Designing a binder for a phage lambda head decoration protein D from Deinococcus

The target is the bacteriophage lambda head decoration protein D from Deinococcus.

Target sequence: MTNIVRSPRASVDTTSAQFAQQHAGKILGEDVAAGQPMELRPDGKLWRFAGTANSVFFGIAPRSGRTGQPMTAYGLSTQFRAADQTLTIGKTYFLSDTVGEISDTAGTKDANGSFFAVGTSDLIVTRSFGKVG
Starting binder sequence: SMTKREMLREAFRMMREEFEEELESSGFSGGEREFTRMMMRMLRRMERFFDETDPDEESIEDFYRFLRRFYEEYEREMRRF

A model of the two together, with the target as the first chain:
Amino acid sequence: MTNIVRSPRASVDTTSAQFAQQHAGKILGEDVAAGQPMELRPDGKLWRFAGTANSVFFGIAPRSGRTGQPMTAYGLSTQFRAADQTLTIGKTYFLSDTVGEISDTAGTKDANGSFFAVGTSDLIVTRSFGKVG
Amino acid sequence: SMTKREMLREAFRMMREEFEEELESSGFSGGEREFTRMMMRMLRRMERFFDETDPDEESIEDFYRFLRRFYEEYEREMRRF
């Protein structure tokens, strides 16, 4: 039950992003790092994913951003460089119970999985924007 | 009899063919069609990835979990249109 070590060079694959779920125009409510999962809270802003009441999963951050900055969220079908460690290719990964992290094991906030490893450093988002669970 | 790997490969093929048929014959809206095309591109990419990886038995189970999750997400999103 371990969070993956997030890549310091996390980035969205531009080819997959062209045809992936995305939403522009939301504003960050806190600082986020590239490759972190996000949620949309009732205040209409994007926060690192925490499973907050009345929030919804809202993709991953394509780049680092600071509170108050606009951010495009990338969701279902997005491939991104996620890990500074060797992922198990062909395995499911999960939104972590730890804020803004991705786990190799199901937790209380995500029992079914939200990512799939397609490379030693790369995940594909397998969940649409919306409620988790 | 078919191996688990062969059954999984067949499952990918059948699901891809079902999406192709739906795109051709369904009265989908532009949004439904665009979303279905996105899902089919993801499915094709994962099918190729499965073929290239030739996974062991433990990894095969994760590919089945992927397909189950994939179909559930498709159905869930299509209900929103």

The structures and rankings described here were all computed by a structure prediction model, and none has been tested at the bench.

1. The first candidate carried a single substitution, F66K, on helix 3 of the binder. In the parent sequence, F66 rested against F116 and T126 of the target. The candidate ranked far lower, so the parent sequence stayed as it was. The model could not settle on a placement for K66. The likely reason is that a charged lysine is a poor replacement for an aromatic ring that sat against another aromatic ring.

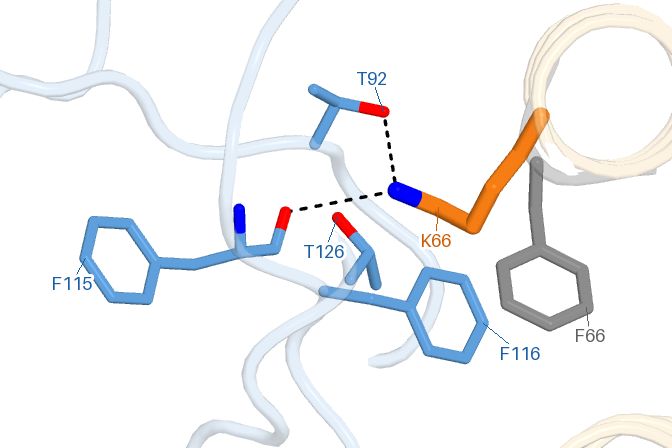
Close-up of F66K with target residues T92, F115, F116 and T126; the old side chain is gray, the new one orange and the target blue. Here and below, any dashes link polar atoms that lie close in one sampled model; the text follows the consensus of the predictions, so the two can differ.

2. The next candidate, M38Q/R41N/M42I, changed three neighbors on helix 2. M38 had covered target residues F19, A20, Q21, L76 and S77; R41 had lain against F19; and M42 had touched S77, I124 and T126. Computed binding went down, and the parent sequence was kept. None of the three new side chains was placed reliably, and with all three changed together the loss cannot be assigned to any one of them.

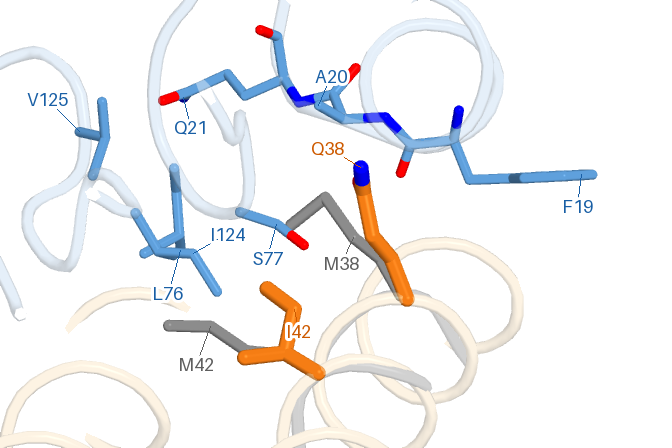
Close-up of M38Q and M42I, laid onto the parent's pose, with target residues F19, A20, Q21, L76, S77, I124 and V125.

3. M38W/F49L/E73L combined two substitutions on helix 2 with one on helix 3. M38 made the broad contact just described, F49 sat against target I89 and V118, and E73 lay along target R127 while its side chain hydrogen-bonded to the backbone of S128. The candidate was predicted to bind much worse and was dropped. No dependable contacts emerged for the new residues. One plausible cost is the loss of E73's negative charge beside the positive R127, though the bulkier W38 could equally be to blame.

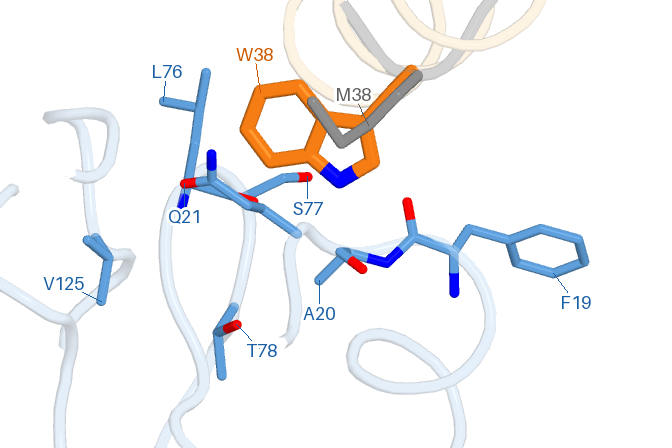
Close-up of M38W, laid onto the parent's pose, with target residues F19, A20, Q21, L76, S77, T78 and V125.

4. M38Q was then tried alone, replacing the methionine that lay over target F19, A20, Q21, L76 and S77. It ranked lower, and the parent sequence was unchanged. The model gave Q38 no reliable position. Glutamine is polar where methionine is greasy, so the probable cost is a weaker fit to the nonpolar part of this patch, with no dependable hydrogen bond in return.

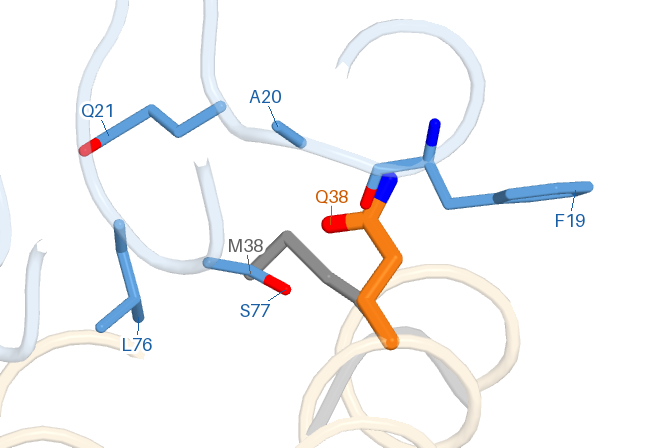
Close-up of M38Q with target residues F19, A20, Q21, L76 and S77.

5. R41N/R65K/E73D touched helix 2 once and helix 3 twice. R41 had met target F19, R65 had met T92, and E73 had contacted R127 and the backbone of S128. Computed binding went down, and none of the three was kept. The modelled positions of the new side chains were too uncertain to interpret. R65K and E73D preserve charge while R41N removes it, but the contacts do not show which change mattered.

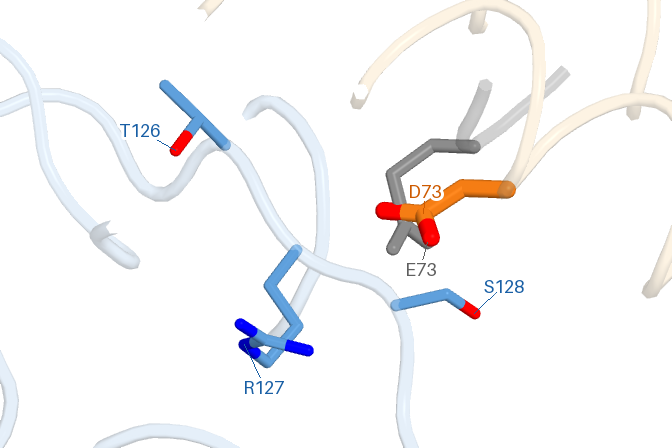
Close-up of E73D with target residues T126, R127 and S128.

6. M38E returned to the middle of helix 2, again replacing the methionine over target F19, A20, Q21, L76 and S77. This candidate ranked far lower, and the parent sequence stood. E38 had no trustworthy placement. Glutamate is similar in size to glutamine but carries a negative charge, which is probably costly to place against a patch containing F19, A20 and L76.

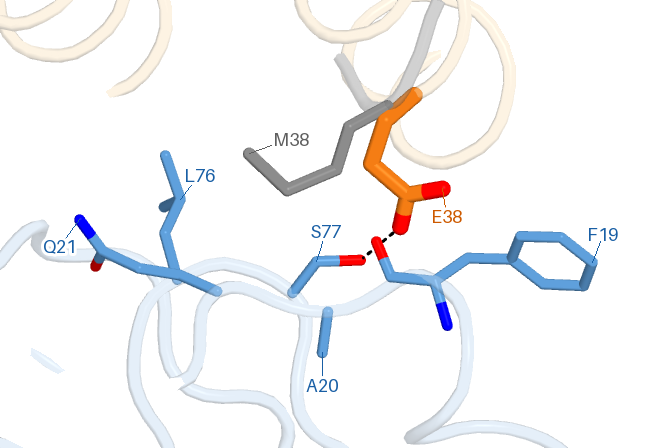
Close-up of M38E with target residues F19, A20, Q21, L76 and S77.

7. M38Q/S59Q/E73D joined one substitution on helix 2 to two on helix 3. M38 had its usual broad contact, S59 came only marginally near target I89 and G90, and E73 contacted R127 and the backbone of S128. The candidate ranked far higher, and all three substitutions were carried forward in a new parent sequence. Q38 now lay against F19, A20 and S77 and hydrogen-bonded to S77, including its backbone. Q59 hydrogen-bonded to the backbone of G90, and D73 kept the bond to the backbone of S128. Elsewhere, E34 gained F19, F35 exchanged L76 for Q21, M39 gained S77, R41 lost F19 and M42 lost T126. The added hydrogen bonds may explain the gain, but M38Q alone had ranked lower, so the credit belongs to the combination.

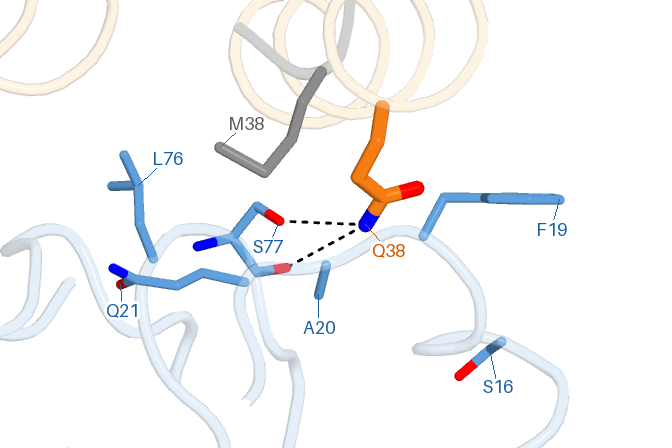
Close-up of M38Q with target residues S16, F19, A20, Q21, L76 and S77.

8. E24R/M42I/F66R spanned all three helices. E24, on helix 1, had no steady contact with the target; M42 touched target L76, S77 and I124; and F66 now rested against T126. Computed binding fell sharply, and the parent sequence was retained. None of the new side chains could be placed with confidence. Putting a charged arginine where a phenylalanine had been is a likely contributor, but this candidate does not isolate it.

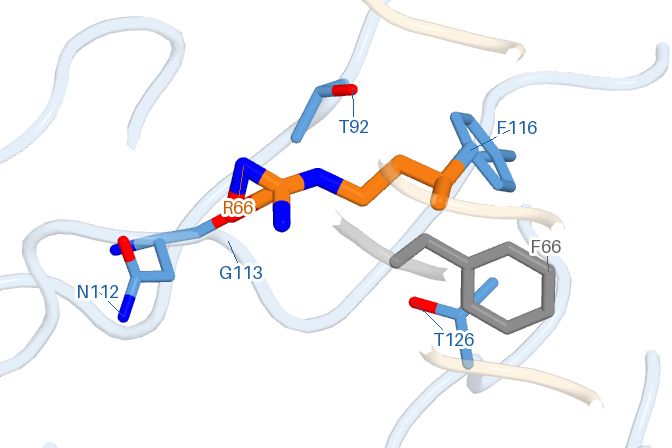
Close-up of F66R with target residues T92, N112, G113, F116 and T126.

9. F66R was next tested by itself on helix 3, where the phenylalanine lay against target T126. It was predicted to bind much worse, and F66 was kept. R66 had no well-defined position. Lysine had also ranked far lower here, and the shared feature is the replacement of a nonpolar aromatic ring by a long, positively charged chain.

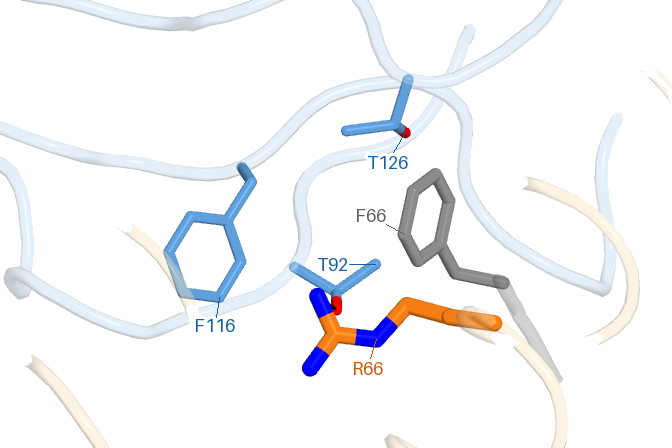
Close-up of F66R with target residues T92, F116 and T126.

10. R69L changed a helix 3 arginine whose side chain hydrogen-bonded to the backbone of target G113 and T126. It also lay along R127 despite their matching charges. The candidate ranked far lower, leaving the parent sequence in place. L69 touched only N112, and the whole binder shifted: R41 gained F19, M42 gained T126 and R45 gained Q79, while E34 and Q38 lost F19 and F35 lost Q21. Leucine's side chain cannot form hydrogen bonds, so losing them, along with the shift, probably accounts for the drop.

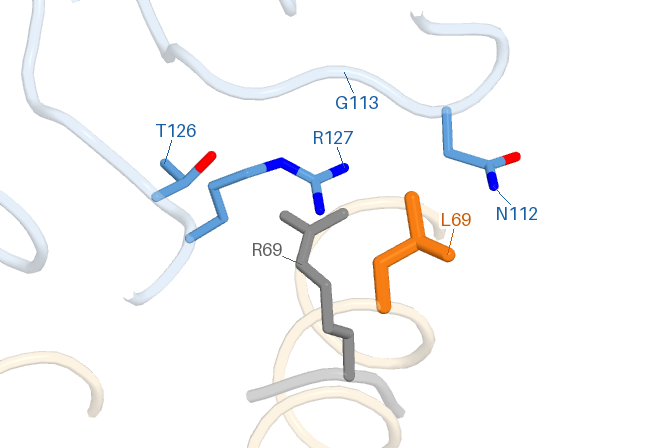
Close-up of R69L with target residues N112, G113, T126 and R127.

11. T53S/D62G/F66R altered a loop residue with no steady target contact (T53), a helix 3 aspartate against target T92 (D62), and the phenylalanine against T126 (F66). Computed binding went down by a wide margin, and nothing was carried forward. The model offered no dependable contacts for the replacements. F66R alone had already ranked far lower, so it is probably enough to explain this result; the effects of T53S and D62G remain unknown.

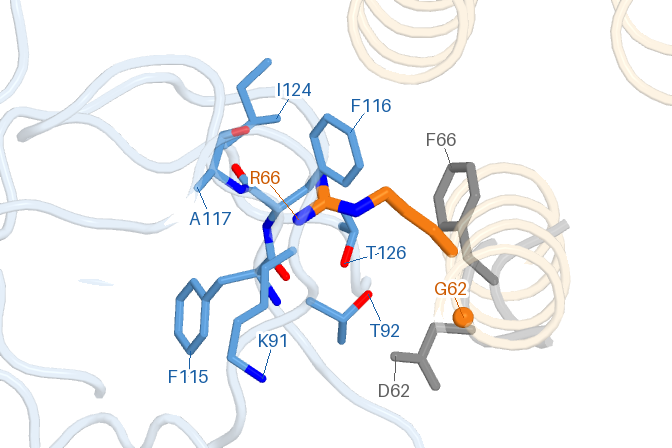
Close-up of F66R and D62G, laid onto the parent's pose, with target residues K91, T92, F115, F116, A117, I124 and T126.

12. F35Y/R41Y/R69H put two tyrosines on helix 2 and a histidine on helix 3. F35 had touched target Q21, R41 had only grazed F19, and R69 had made the contacts with G113, T126 and R127. The candidate ranked far lower and was set aside. Y35 moved to S128, Y41 settled against F19, and H69 reached only N112. The pose shifted again, costing E34 and Q38 their contact with F19 and Q38 its contact with A20. New contacts from M42, R45 and Q59 did not compensate. Loss of R69's hydrogen bonds may have contributed, though three changes were made at once.

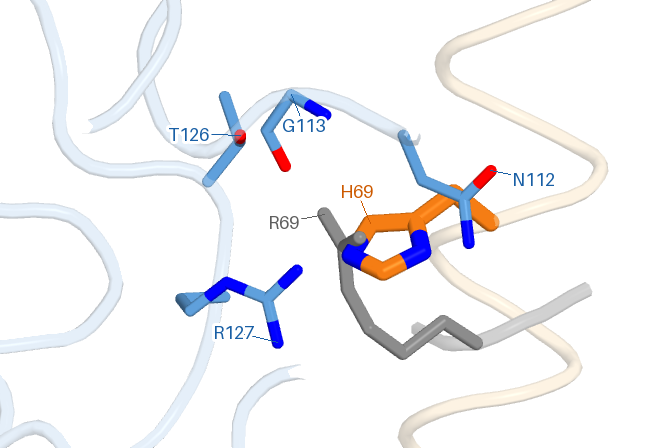
Close-up of R69H with target residues N112, G113, T126 and R127.

13. R45V replaced a helix 2 arginine that hydrogen-bonded to target Q79 and lay against I124. It was predicted to bind much worse, and R45 stayed. V45 made only marginal contact with V118 and I124, and Q38 lost its contact with S77 and the hydrogen bond to that residue's backbone. Valine is probably too short and too nonpolar to do the work of a long, polar side chain here.

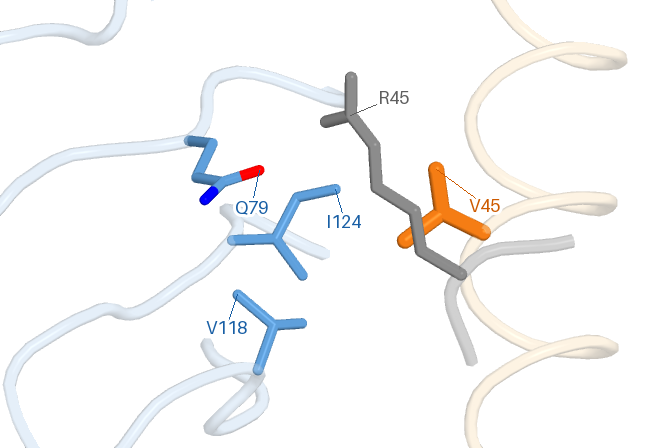
Close-up of R45V with target residues Q79, V118 and I124.

14. F49A trimmed a helix 2 phenylalanine that sat against target I89 and V118. The candidate ranked higher, and F49A joined M38Q/S59Q/E73D in the parent sequence. A49 now touched F116, while F50 gained G90, T53 gained I89 and Q59 gained K91. The smaller side chain may have left room for its neighbors to come closer to the target.

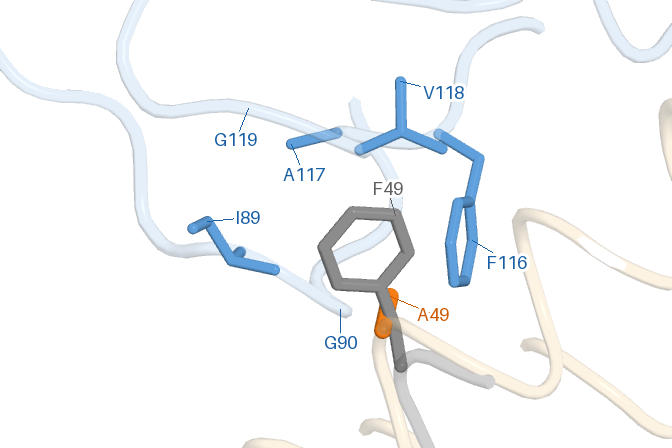
Close-up of F49A with target residues I89, G90, F116, A117, V118 and G119.

15. E77L, near the end of helix 3, replaced a glutamate that hydrogen-bonded to target Q21 and S128 and also lay against Q21. Its rank was essentially unchanged, and the parent sequence was kept. L77 still rested against Q21 but lost both hydrogen bonds. That retained contact may have offset the loss.

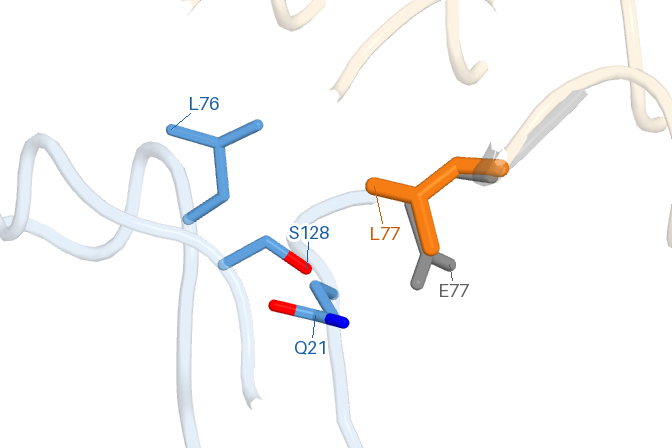
Close-up of E77L with target residues Q21, L76 and S128.

16. E34M/R45E/R69F combined two helix 2 substitutions with one on helix 3. E34 lay against target F19, R45 bonded to Q79 and touched I124, and R69 held the backbone of G113 and T126 beside R127. Computed binding was level with the parent sequence, so no substitution was adopted. M34 kept F19, E45 kept I124, F69 moved to N112, and E77 lost its hydrogen bond to S128. The contacts do not explain why losing R69 was tolerated here; the accompanying changes may have compensated.

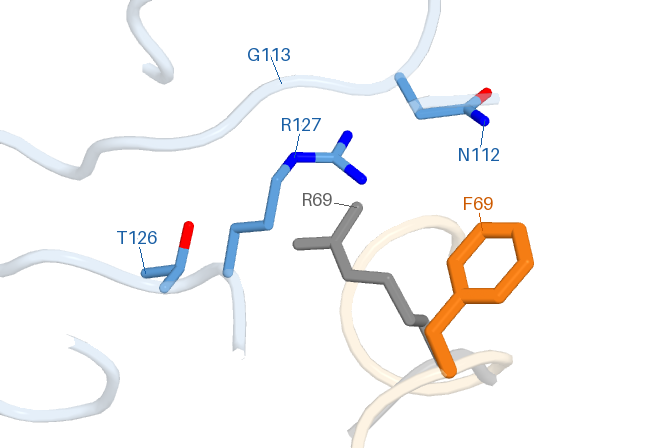
Close-up of R69F with target residues N112, G113, T126 and R127.

The best design overall was the candidate from paragraph 14, which is the starting binder with M38Q/S59Q/E73D/F49A. It ranked far higher than the start, and its interface was modelled with confidence.

Final binder sequence: SMTKREMLREAFRMMREEFEEELESSGFSGGEREFTRQMMRMLRRMERAFDETDPDEEQIEDFYRFLRRFYEDYEREMRRF

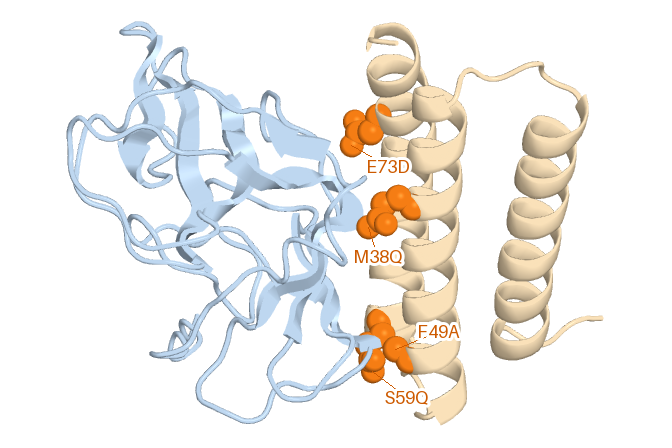
The whole final complex, with the target in pale blue, the binder in pale orange and the side chains that differ from the start as orange spheres.

The predictions favor a binder that lays helices 2 and 3 across this target, mixing nonpolar contacts with well-placed polar ones. The clearest requirement is at position 66, where a nonpolar aromatic side chain is favored beside target T126 and near F116; lysine and arginine each ranked far lower when tested alone. On helix 2, M39, M42 and M46 supply greasy contacts to L76, I124 and F116. M42I appeared only in combinations that ranked lower, so its own effect is unknown.

Position 38 faces F19, A20 and S77. A negative charge there is best avoided, while glutamine appears to suit the site only with the right partners, here S59Q and E73D. Position 49 favored a small alanine over phenylalanine. At position 45, a side chain long enough to reach I124 with a polar end seems preferable to valine, although glutamate was tried only in company.

On helix 3, Q59 and D73 offer side-chain hydrogen bonds to the backbone of G90 and S128. Aspartate at 73 also featured in a combination that ranked lower, so it is no guarantee by itself. Arginine at 69 looks valuable, since leucine alone ranked far lower, but phenylalanine was tolerated alongside two other changes. Position 77 appears permissive, accepting either glutamate or leucine.